# Antibody Fv substitutions against a winged helix-turn-helix protein

The target is a winged helix-turn-helix domain-containing protein from Bacteroidota, and the binder is an antibody Fv. All structures and effects on binding described here are computational predictions, not measurements.

Target sequence: MKDEIGINAGLIWQHINLKGECSLKTLKKELKLNDAKTNLALGWLTREGKIGSFEKEGEQIYFLIF

Starting design: VH: EVQLQQSGAELVRPGASVKLSCTASGFTLTNKNFHWVKQRPEQGLEWIGRIFARTGRTRYAPKFQDKATITADTSSNTAYLQLSSLTSEDTAVYYCTRLHVGSDDDEDYWGQGTTLTVSS VL: DIQMTQTTSSLSASLGDRVTISCRASQDINRYLNWYQQKPDGTVKLLIYYADSLESGVPSRFSGSGSGTDYSLTISNLEQEDIATYFCQQAYNLPFTFGGGTKLEIK

Modelled complex:
């Protein structure tokens, strides 16, 4: 099993860095990742303290911590 | 009702600094990216930069890196654009906006614009 | 930086006409292309986002098309209120950039 989670975490981090905070739905759509891959990568970033989140209208929005 | 209300026109001398404001109503600024855009007479629009108010994280166009400082005050629901070392090239209308940057962002709202005139 | 080019800076048309405004990006922007209308009083409104999605409240006579580097805005059945300057803007990469604008006049 390669470290696909780490690769996807890097892609998510870069996307938020470029476009600003965005939702799980947006990340899945724009990076062409399914729920499982996206949530595993978000978990990776959260565990490393690299992202935070908040709820907006029933949806989680992610932003970078620096 | 969502609205972005900008501060009034400014007339300033070269070399001075100015701080323009943009107050949001109908929504909370804290969890939003806010953008500033410059328009000189008879010219196109130039993106200056953005701020994510919750963290204060900013991104700037390289051209404005040493000219502009974007800040936000979540307690007053207001974003700011500070311009330093003013020259005639800074004479422009400045807009604050919720610029669309993805395929499903929230409504796009623009402030009414603030005219800045830099004159001796 | 991604250059956005609107080669037509001014365009004259008659009421009821169909007009098309072109916008070209210096590289593929993957449909991250918006169209804005700026009225003579300075008011700016979003018309089209993500190349062809109509913003809420915008008349259906406005439409967008394109992909890759080439995009266009079409206004069908031109009305007096459509006198404005139209800007394209890419949201693909930083810095976000705008076209030079196309001023639409009614003759």
């Amino acid at each position: 099993m390669k470290d696909e989670i780490g690769i996807n975490a890097g892609l998510i981090w870069q996307h938020i860095n470029l476009k600003g905070e965005c939702s799980l739905k947006t990340l899945k759509k724009e990076l062409k990742l399914n729920d499982a891959k996206t949530n595993l990568a978000l978990g990776w970033l959260t565990r490393e303290g690299k992202i935070g989140s908040f709820e907006k209208e029933g949806e989680q929005i992610y932003f970078l911590i620096f | 009702e969502v609205q972005l209300q900008q501060s009034g026109a400014e007339l300033v001398r070269p070399g001075a600094s100015v701080k323009l404001s943009c107050t949001a109503s109908g929504f909370t600024l804290t969890n939003k990216n806010f953008h500033w855009v410059k328009q000189r007479p008879e010219q196109g629009l130039e993106w200056i930069g953005r701020i994510f108010a919750r963290t204060g994280r900013t991104r700037y166009a390289p051209k404005f890196q040493d000219k502009a400082t974007i800040t936000a005050d979540t307690s007053s629901n207001t974003a700011y654009l500070q311009l330093s070392s003013l020259t005639s090239e800074d004479t422009a209308v400045y807009y604050c906006t919720r610029l669309h940057v993805g395929s499903d962002d929230d409504e796009d709202y623009w402030g009414q614009g603030t005219t800045l005139t830099v004159s001796s | 930086d991604i250059q956005m080019t609107q080669t037509t800076s001014s365009l004259s048309a008659s009421l009821g006409d169909r007009v098309t405004i072109s916008c070209r990006a210096s590289q593929d922007i993957n449909r991250y292309l918006n169209w804005y209308q700026q009225k003579p009083d300075g008011t700016v409104k979003l018309l089209i986002y993500y190349a062809d999605s109509l913003e809420s409240g915008v008349p259906s006579r406005f439409s967008g098309s394109g992909s890759g580097t080439d995009y266009s805005l079409t206004i069908s059945n031109l009305e007096q209120e459509d006198i404005a300057t139209y800007f394209c803007q890419q949201a693909y990469n930083l810095p976000f950039t705008f076209g030079g604008g196309t001023k639409l006049e009614i003759k």

Numbering runs sequentially along each chain and follows no antibody scheme. Binder residues carry a VH or VL label.

In the starting model, CDR-H2 covers an aromatic patch on the target's strands. VH Phe52 and VH Arg54 lie against target Phe54 and Phe63, with VH Thr55 also on Phe63. VH Arg50, Arg57 and Arg59 hydrogen-bond to the target helix around Asn17, and VH Asn33 to target Glu21 in the loop that follows. CDR-H3 reaches target Lys19, Thr26 and Glu30, and VH Asp106 forms a salt bridge with target Lys56. The light chain adds contacts with target Leu18, Lys19 and Glu30.

Each mutant is built on and compared with the baseline, the best design up to that point.

## 1. VH Phe52His

VH Phe52His scores below the baseline and is dropped. The CDR-H2 phenylalanine rests against target Glu21, Phe54 and Phe63. Histidine keeps a flat ring but is smaller and more polar, so it may cover the aromatic pair less well in this setting. The mutant cannot be placed reliably on the target, which leaves its new contacts unknown.

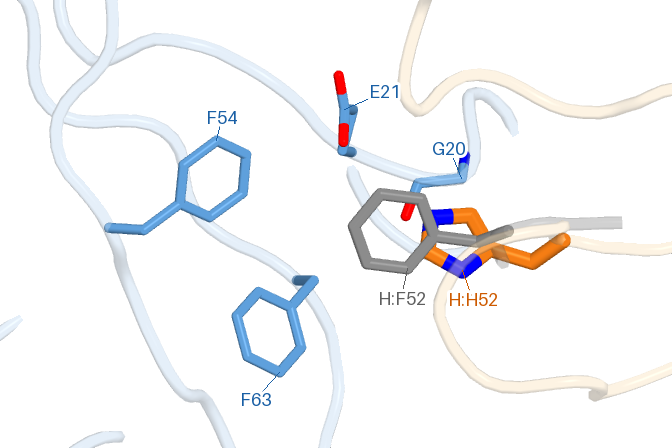
VH Phe52His near target Glu21, Phe54 and Phe63, with the old side chain in gray, the new one in orange and target residues in blue. The close-ups each come from a single predicted structure, whose polar contacts are dashed; a bond that most other predictions lack is treated as absent in the text.

## 2. VH Asn31Arg

With VH Asn31Arg, predicted affinity falls sharply. The asparagine in CDR-H1 sits against target Phe54, and the mutant has no dependable binding geometry. Arginine is much longer and adds a positive charge to a region where VH Lys32 and VH Arg98 are already close to target Lys56. Crowding and repulsion are both plausible causes, and the baseline stands.

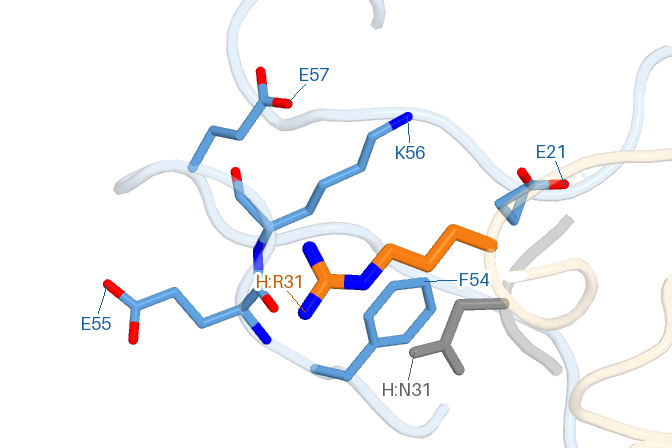
VH Asn31Arg, laid onto the earlier design's pose, beside target Phe54, Lys56 and Glu57.

## 3. VH Ser103Tyr

VH Ser103Tyr is predicted to be harmful and is not kept. This CDR-H3 serine hydrogen-bonds to target Glu30 through both its backbone and its side chain. Tyrosine also has a hydroxyl, but carries it at the far end of a large ring, where it probably cannot reproduce that close arrangement. The mutant's pose is too uncertain to confirm this.

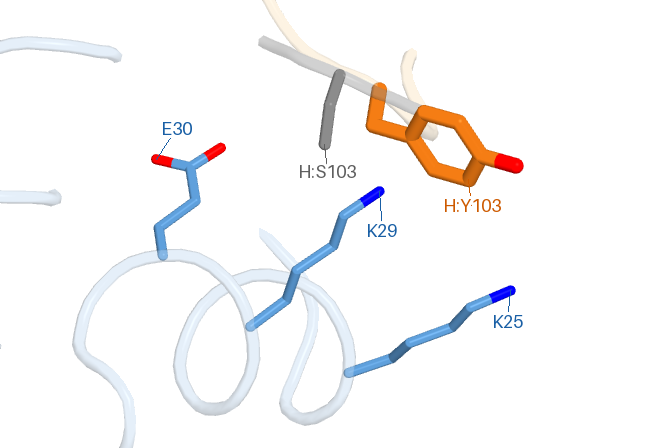
VH Ser103Tyr with target Lys25, Lys29 and Glu30.

## 4. VH Asp104Ser

VH Asp104Ser scores far below the baseline, which remains unchanged. The CDR-H3 aspartate makes a hydrogen bond to target Thr26, and no trustworthy pose emerges with serine. A shorter, neutral side chain may fail to reach the threonine. It also removes a negative charge that could suit this lysine-rich stretch of the target.

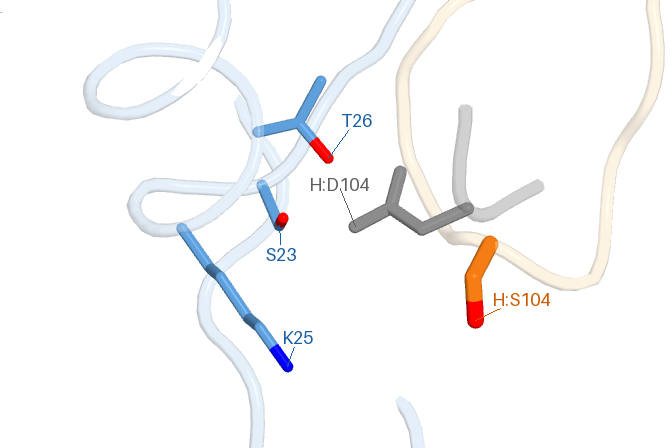
VH Asp104Ser with target Ser23, Lys25 and Thr26.

## 5. VH Thr55Ile

Predicted affinity falls with VH Thr55Ile, so threonine stays. It lies against target Phe63, where a more hydrophobic residue might seem a natural fit. Isoleucine is also bulkier and lacks the hydroxyl, however, and either difference could disturb the CDR-H2 turn. The mutant's placement is too unreliable to tell them apart.

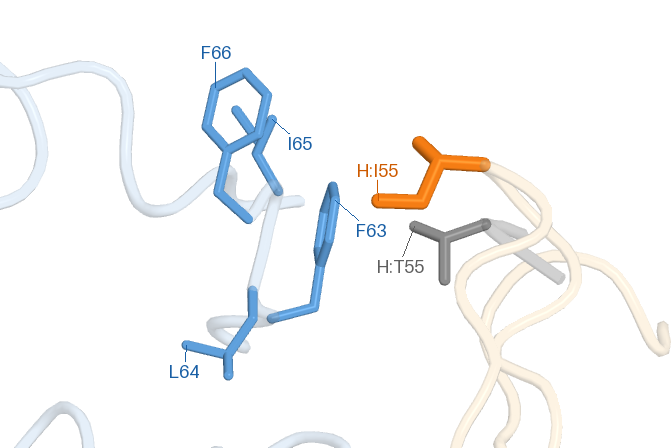
VH Thr55Ile near target Phe63, Leu64 and Ile65.

## 6. VH Arg59His

VH Arg59His is predicted to be deleterious and is set aside. The CDR-H2 arginine hydrogen-bonds to both the backbone and the side chain of target Asn17. Histidine has less reach and fewer donor groups, so it is unlikely to engage both. This is an inference from the old contacts, since the new pose is unresolved.

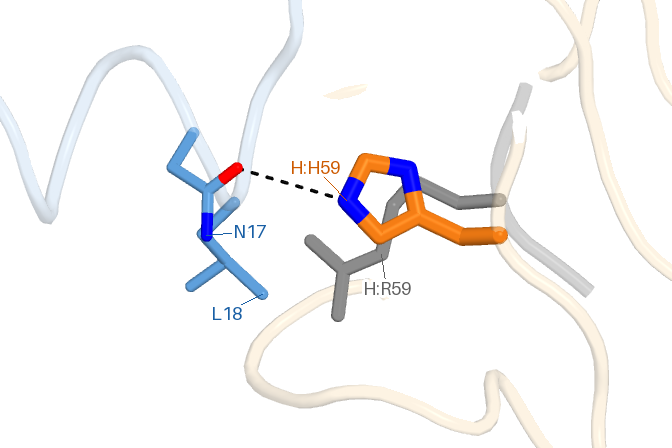
VH Arg59His with target Asn17 and Leu18.

## 7. VL Leu94Phe

VL Leu94Phe scores well below the baseline, a large loss, and is discarded. The CDR-L3 leucine makes a hydrophobic contact with target Leu18. Phenylalanine is just as nonpolar, but its broad, rigid ring may not fit against the helix. The model offers no firm pose in which to check for a clash.

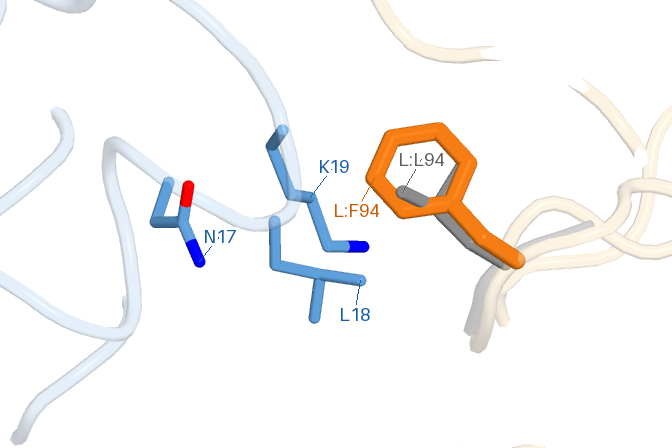
VL Leu94Phe, overlaid on the earlier design's pose, near target Asn17, Leu18 and Lys19.

## 8. VH Arg57Tyr

VH Arg57Tyr is predicted to be beneficial and enters the baseline. Like the arginine, the tyrosine in CDR-H2 hydrogen-bonds to target Asn17 and leans on target Phe66. Because the partners are the same, the contacts alone do not explain the gain. An aromatic ring may be a better match for Phe66, and it is less flexible than arginine.

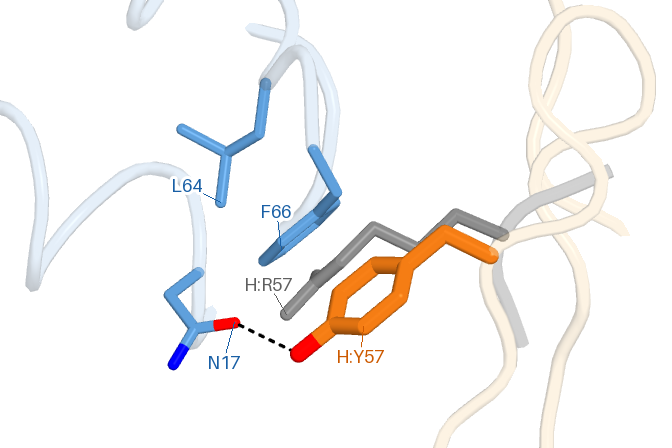
VH Arg57Tyr with target Asn17, Leu64 and Phe66.

## 9. VH Lys32Tyr

Predicted affinity rises with VH Lys32Tyr, which is carried forward alongside VH Tyr57. The CDR-H1 lysine holds a positive charge close to target Lys56, whereas the neutral tyrosine only grazes target Glu21 and Lys56. Elsewhere, VH Arg54 regains contact with target Phe54. With so little direct contact from the new ring, relief of charge repulsion is the likeliest explanation.

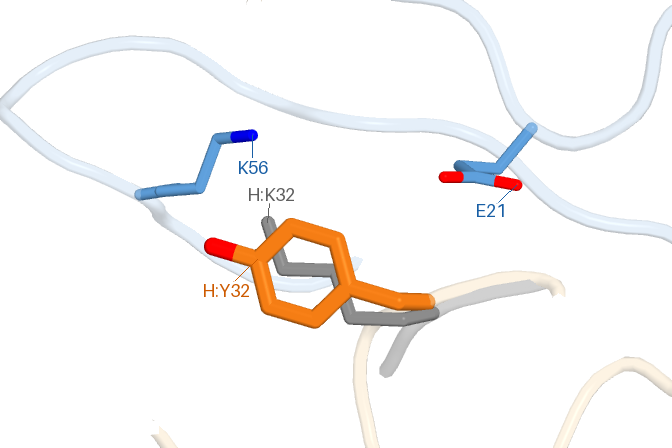
VH Lys32Tyr with target Glu21 and Lys56.

## 10. VH Arg54Leu/Tyr57Asn

VH Arg54Leu/Tyr57Asn scores below the baseline, and neither substitution is kept. VH Leu54 lies against target Phe54 and Phe63, as the arginine does. VH Asn57 still touches target Phe66 but trades the hydrogen bond to target Asn17 for one to the backbone of target Leu64. Losing the ring beside Phe66 could be costly, though this mutant cannot separate the two effects.

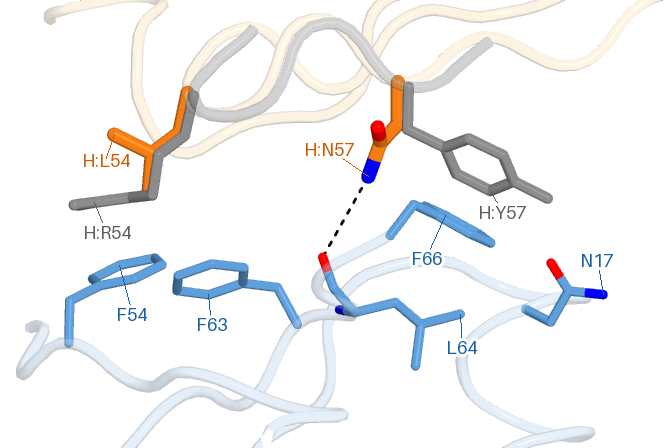
VH Arg54Leu/Tyr57Asn with target Asn17, Phe54, Phe63, Leu64 and Phe66.

## 11. VH Thr55Trp

VH Thr55Trp is predicted to be strongly deleterious, leaving the baseline as it is. The tryptophan contacts target Ile65 instead of the threonine's partner, Phe63. Other contacts disappear: VH Phe52 with target Glu21, VH Arg54 with target Phe54, and VL Tyr32 with target Lys19. VH Arg98 also comes close to the like charge of target Lys56.

The large ring appears to shift the whole interface. Together with the isoleucine result, this suggests that VH position 55 has little tolerance for larger hydrophobic side chains.

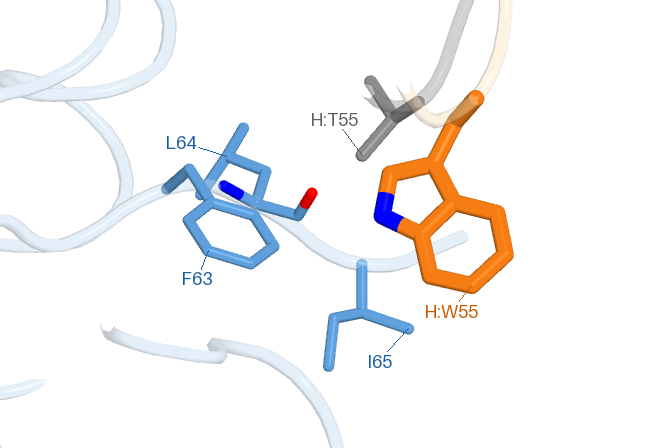
VH Thr55Trp near target Phe63, Leu64 and Ile65.

## 12. VH Phe52His/VL Tyr92Asn

VH Phe52His/VL Tyr92Asn scores above the baseline, and both substitutions are adopted. VH His52 keeps the phenylalanine's contacts with target Glu21 and Phe63 and adds a hydrogen bond to Glu21. In CDR-L3, VL Tyr92 brushes target Leu18 and Lys19, while VL Asn92 brushes only Leu18.

VH Asn31 and VH Tyr32 now settle against target Lys56, the former with a backbone hydrogen bond. In exchange, hydrogen bonds are lost from VH Asn33 to target Glu21, from VH Tyr57 to target Asn17, and between VH Ser103 and target Lys29.

Histidine suits a site bordered by a carboxylate and an aromatic ring, yet the same substitution scores below the starting design in mutant 1. The difference may come from VL Asn92, from the tyrosines now at VH 32 and 57, or from their combination. Neither new substitution can be credited alone.

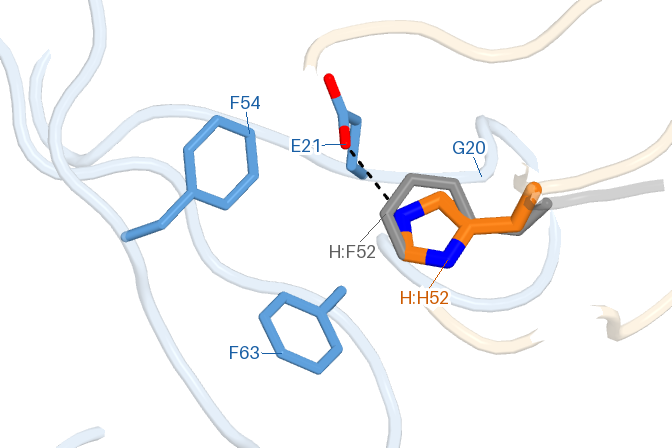
VH Phe52His with target Gly20, Glu21, Phe54 and Phe63.

## 13. VH Arg54Leu

VH Arg54Leu is predicted to be neutral, so the baseline keeps arginine. Leucine stays against target Phe63 but loses target Phe54. The position seems to need a surface to lay against Phe63 more than it needs a charge. The result also points to VH Tyr57Asn as the likelier problem in mutant 10, although the baseline has since changed.

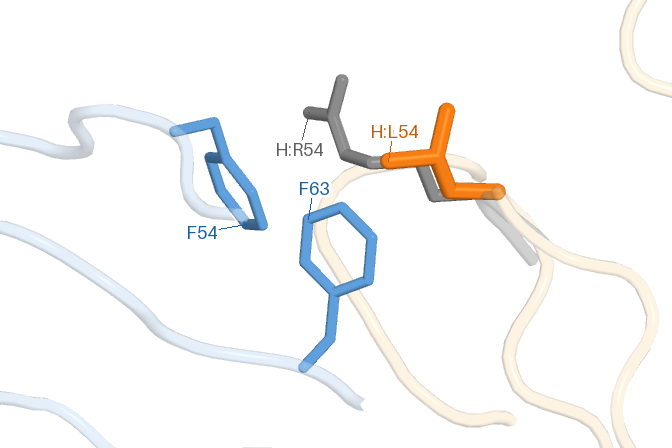
VH Arg54Leu with target Phe54 and Phe63.

## 14. VH Asn33Asp/VL Leu94Val

Predicted affinity falls for VH Asn33Asp/VL Leu94Val, and the pair is dropped. VH Asp33 keeps the asparagine's contact with target Gly20 and gains a hydrogen bond to the backbone of target Glu21, but brings a negative charge near that glutamate. VL Val94 still touches target Leu18, with a shorter side chain.

Elsewhere, VH Ser103 and VH Asp104 recover hydrogen bonds to target Lys29 and Thr26, and VH Asp106 is no longer close to target Glu57. Repulsion at Glu21, poorer coverage of Leu18, or both may outweigh these apparent gains.

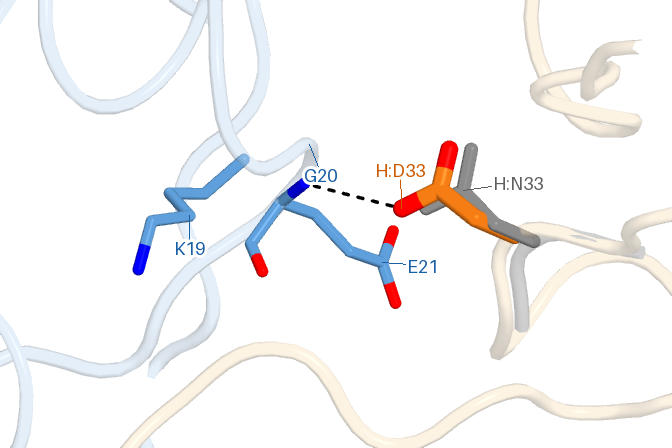
VH Asn33Asp with target Lys19, Gly20 and Glu21.

## 15. VH Asn33Val

VH Asn33Val is predicted to be helpful and becomes part of the baseline. The CDR-H1 asparagine, having lost its hydrogen bond to target Glu21, rests on target Gly20. Valine fits against both residues. With VH His52 now bonding to the glutamate, a small nonpolar side chain probably fills this space better than an amide without a partner.

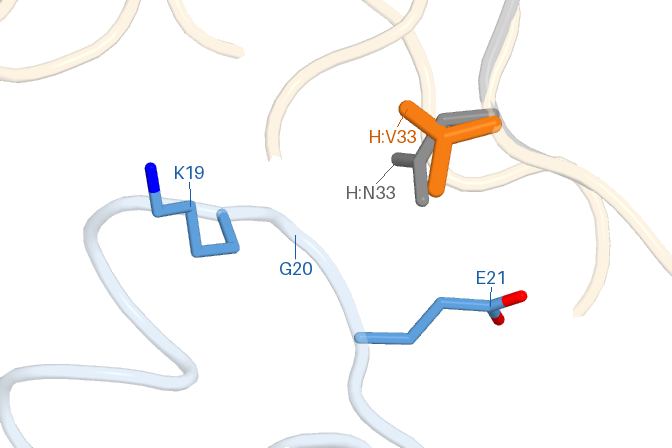
VH Asn33Val with target Lys19, Gly20 and Glu21.

## The resulting design

Mutant 15 is the best design overall. It carries VH Lys32Tyr/Asn33Val/Phe52His/Arg57Tyr and VL Tyr92Asn, scores far above the starting design, and has a confidently predicted interface.

Final design: VH: EVQLQQSGAELVRPGASVKLSCTASGFTLTNYVFHWVKQRPEQGLEWIGRIHARTGYTRYAPKFQDKATITADTSSNTAYLQLSSLTSEDTAVYYCTRLHVGSDDDEDYWGQGTTLTVSS VL: DIQMTQTTSSLSASLGDRVTISCRASQDINRYLNWYQQKPDGTVKLLIYYADSLESGVPSRFSGSGSGTDYSLTISNLEQEDIATYFCQQANNLPFTFGGGTKLEIK

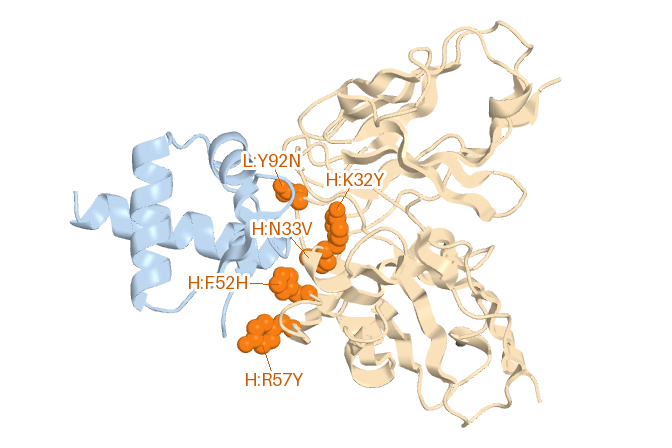
The final complex, with the target in pale blue, the binder in pale orange and the side chains that differ from the start as orange spheres.

## What this target wants from a binder

On the target's strands and C-terminal end, the predictions favor aromatic contact without excess bulk. VH Tyr57 lies against target Ile65 and Phe66 and hydrogen-bonds to the Phe66 backbone. Target Phe63 is covered by a small threonine at VH 55 and by arginine or leucine at VH 54.

At target Gly20 and Glu21, they favor a compact nonpolar VH Val33 beside a hydrogen-bonding VH His52, with the histidine supported only in the company of the other retained substitutions. Near target Lys56, they favor neutral VH Asn31 and Tyr32, while VH Asp106 supplies the salt bridge.

Along the helices, the preferred design retains the hydrogen bonds of VH Arg50 and Arg59 around target Asn17, and backbone bonds from VH Val101 and VL Ala91 to target Lys19. VH Ser103 and VL Tyr32 hold target Glu30, and VL Leu94 covers target Leu18. Aspartate is preferred to serine at VH 104, even though its bond to target Thr26 is absent from the final model.

The predictions argue against positive charge at VH 31 or 32, larger hydrophobic residues at VH 55 or VL 94, a bulky ring at VH 103 and a shorter side chain at VH 59. More tentatively, they also disfavor an acid beside target Glu21 and the loss of the ring at VH 57.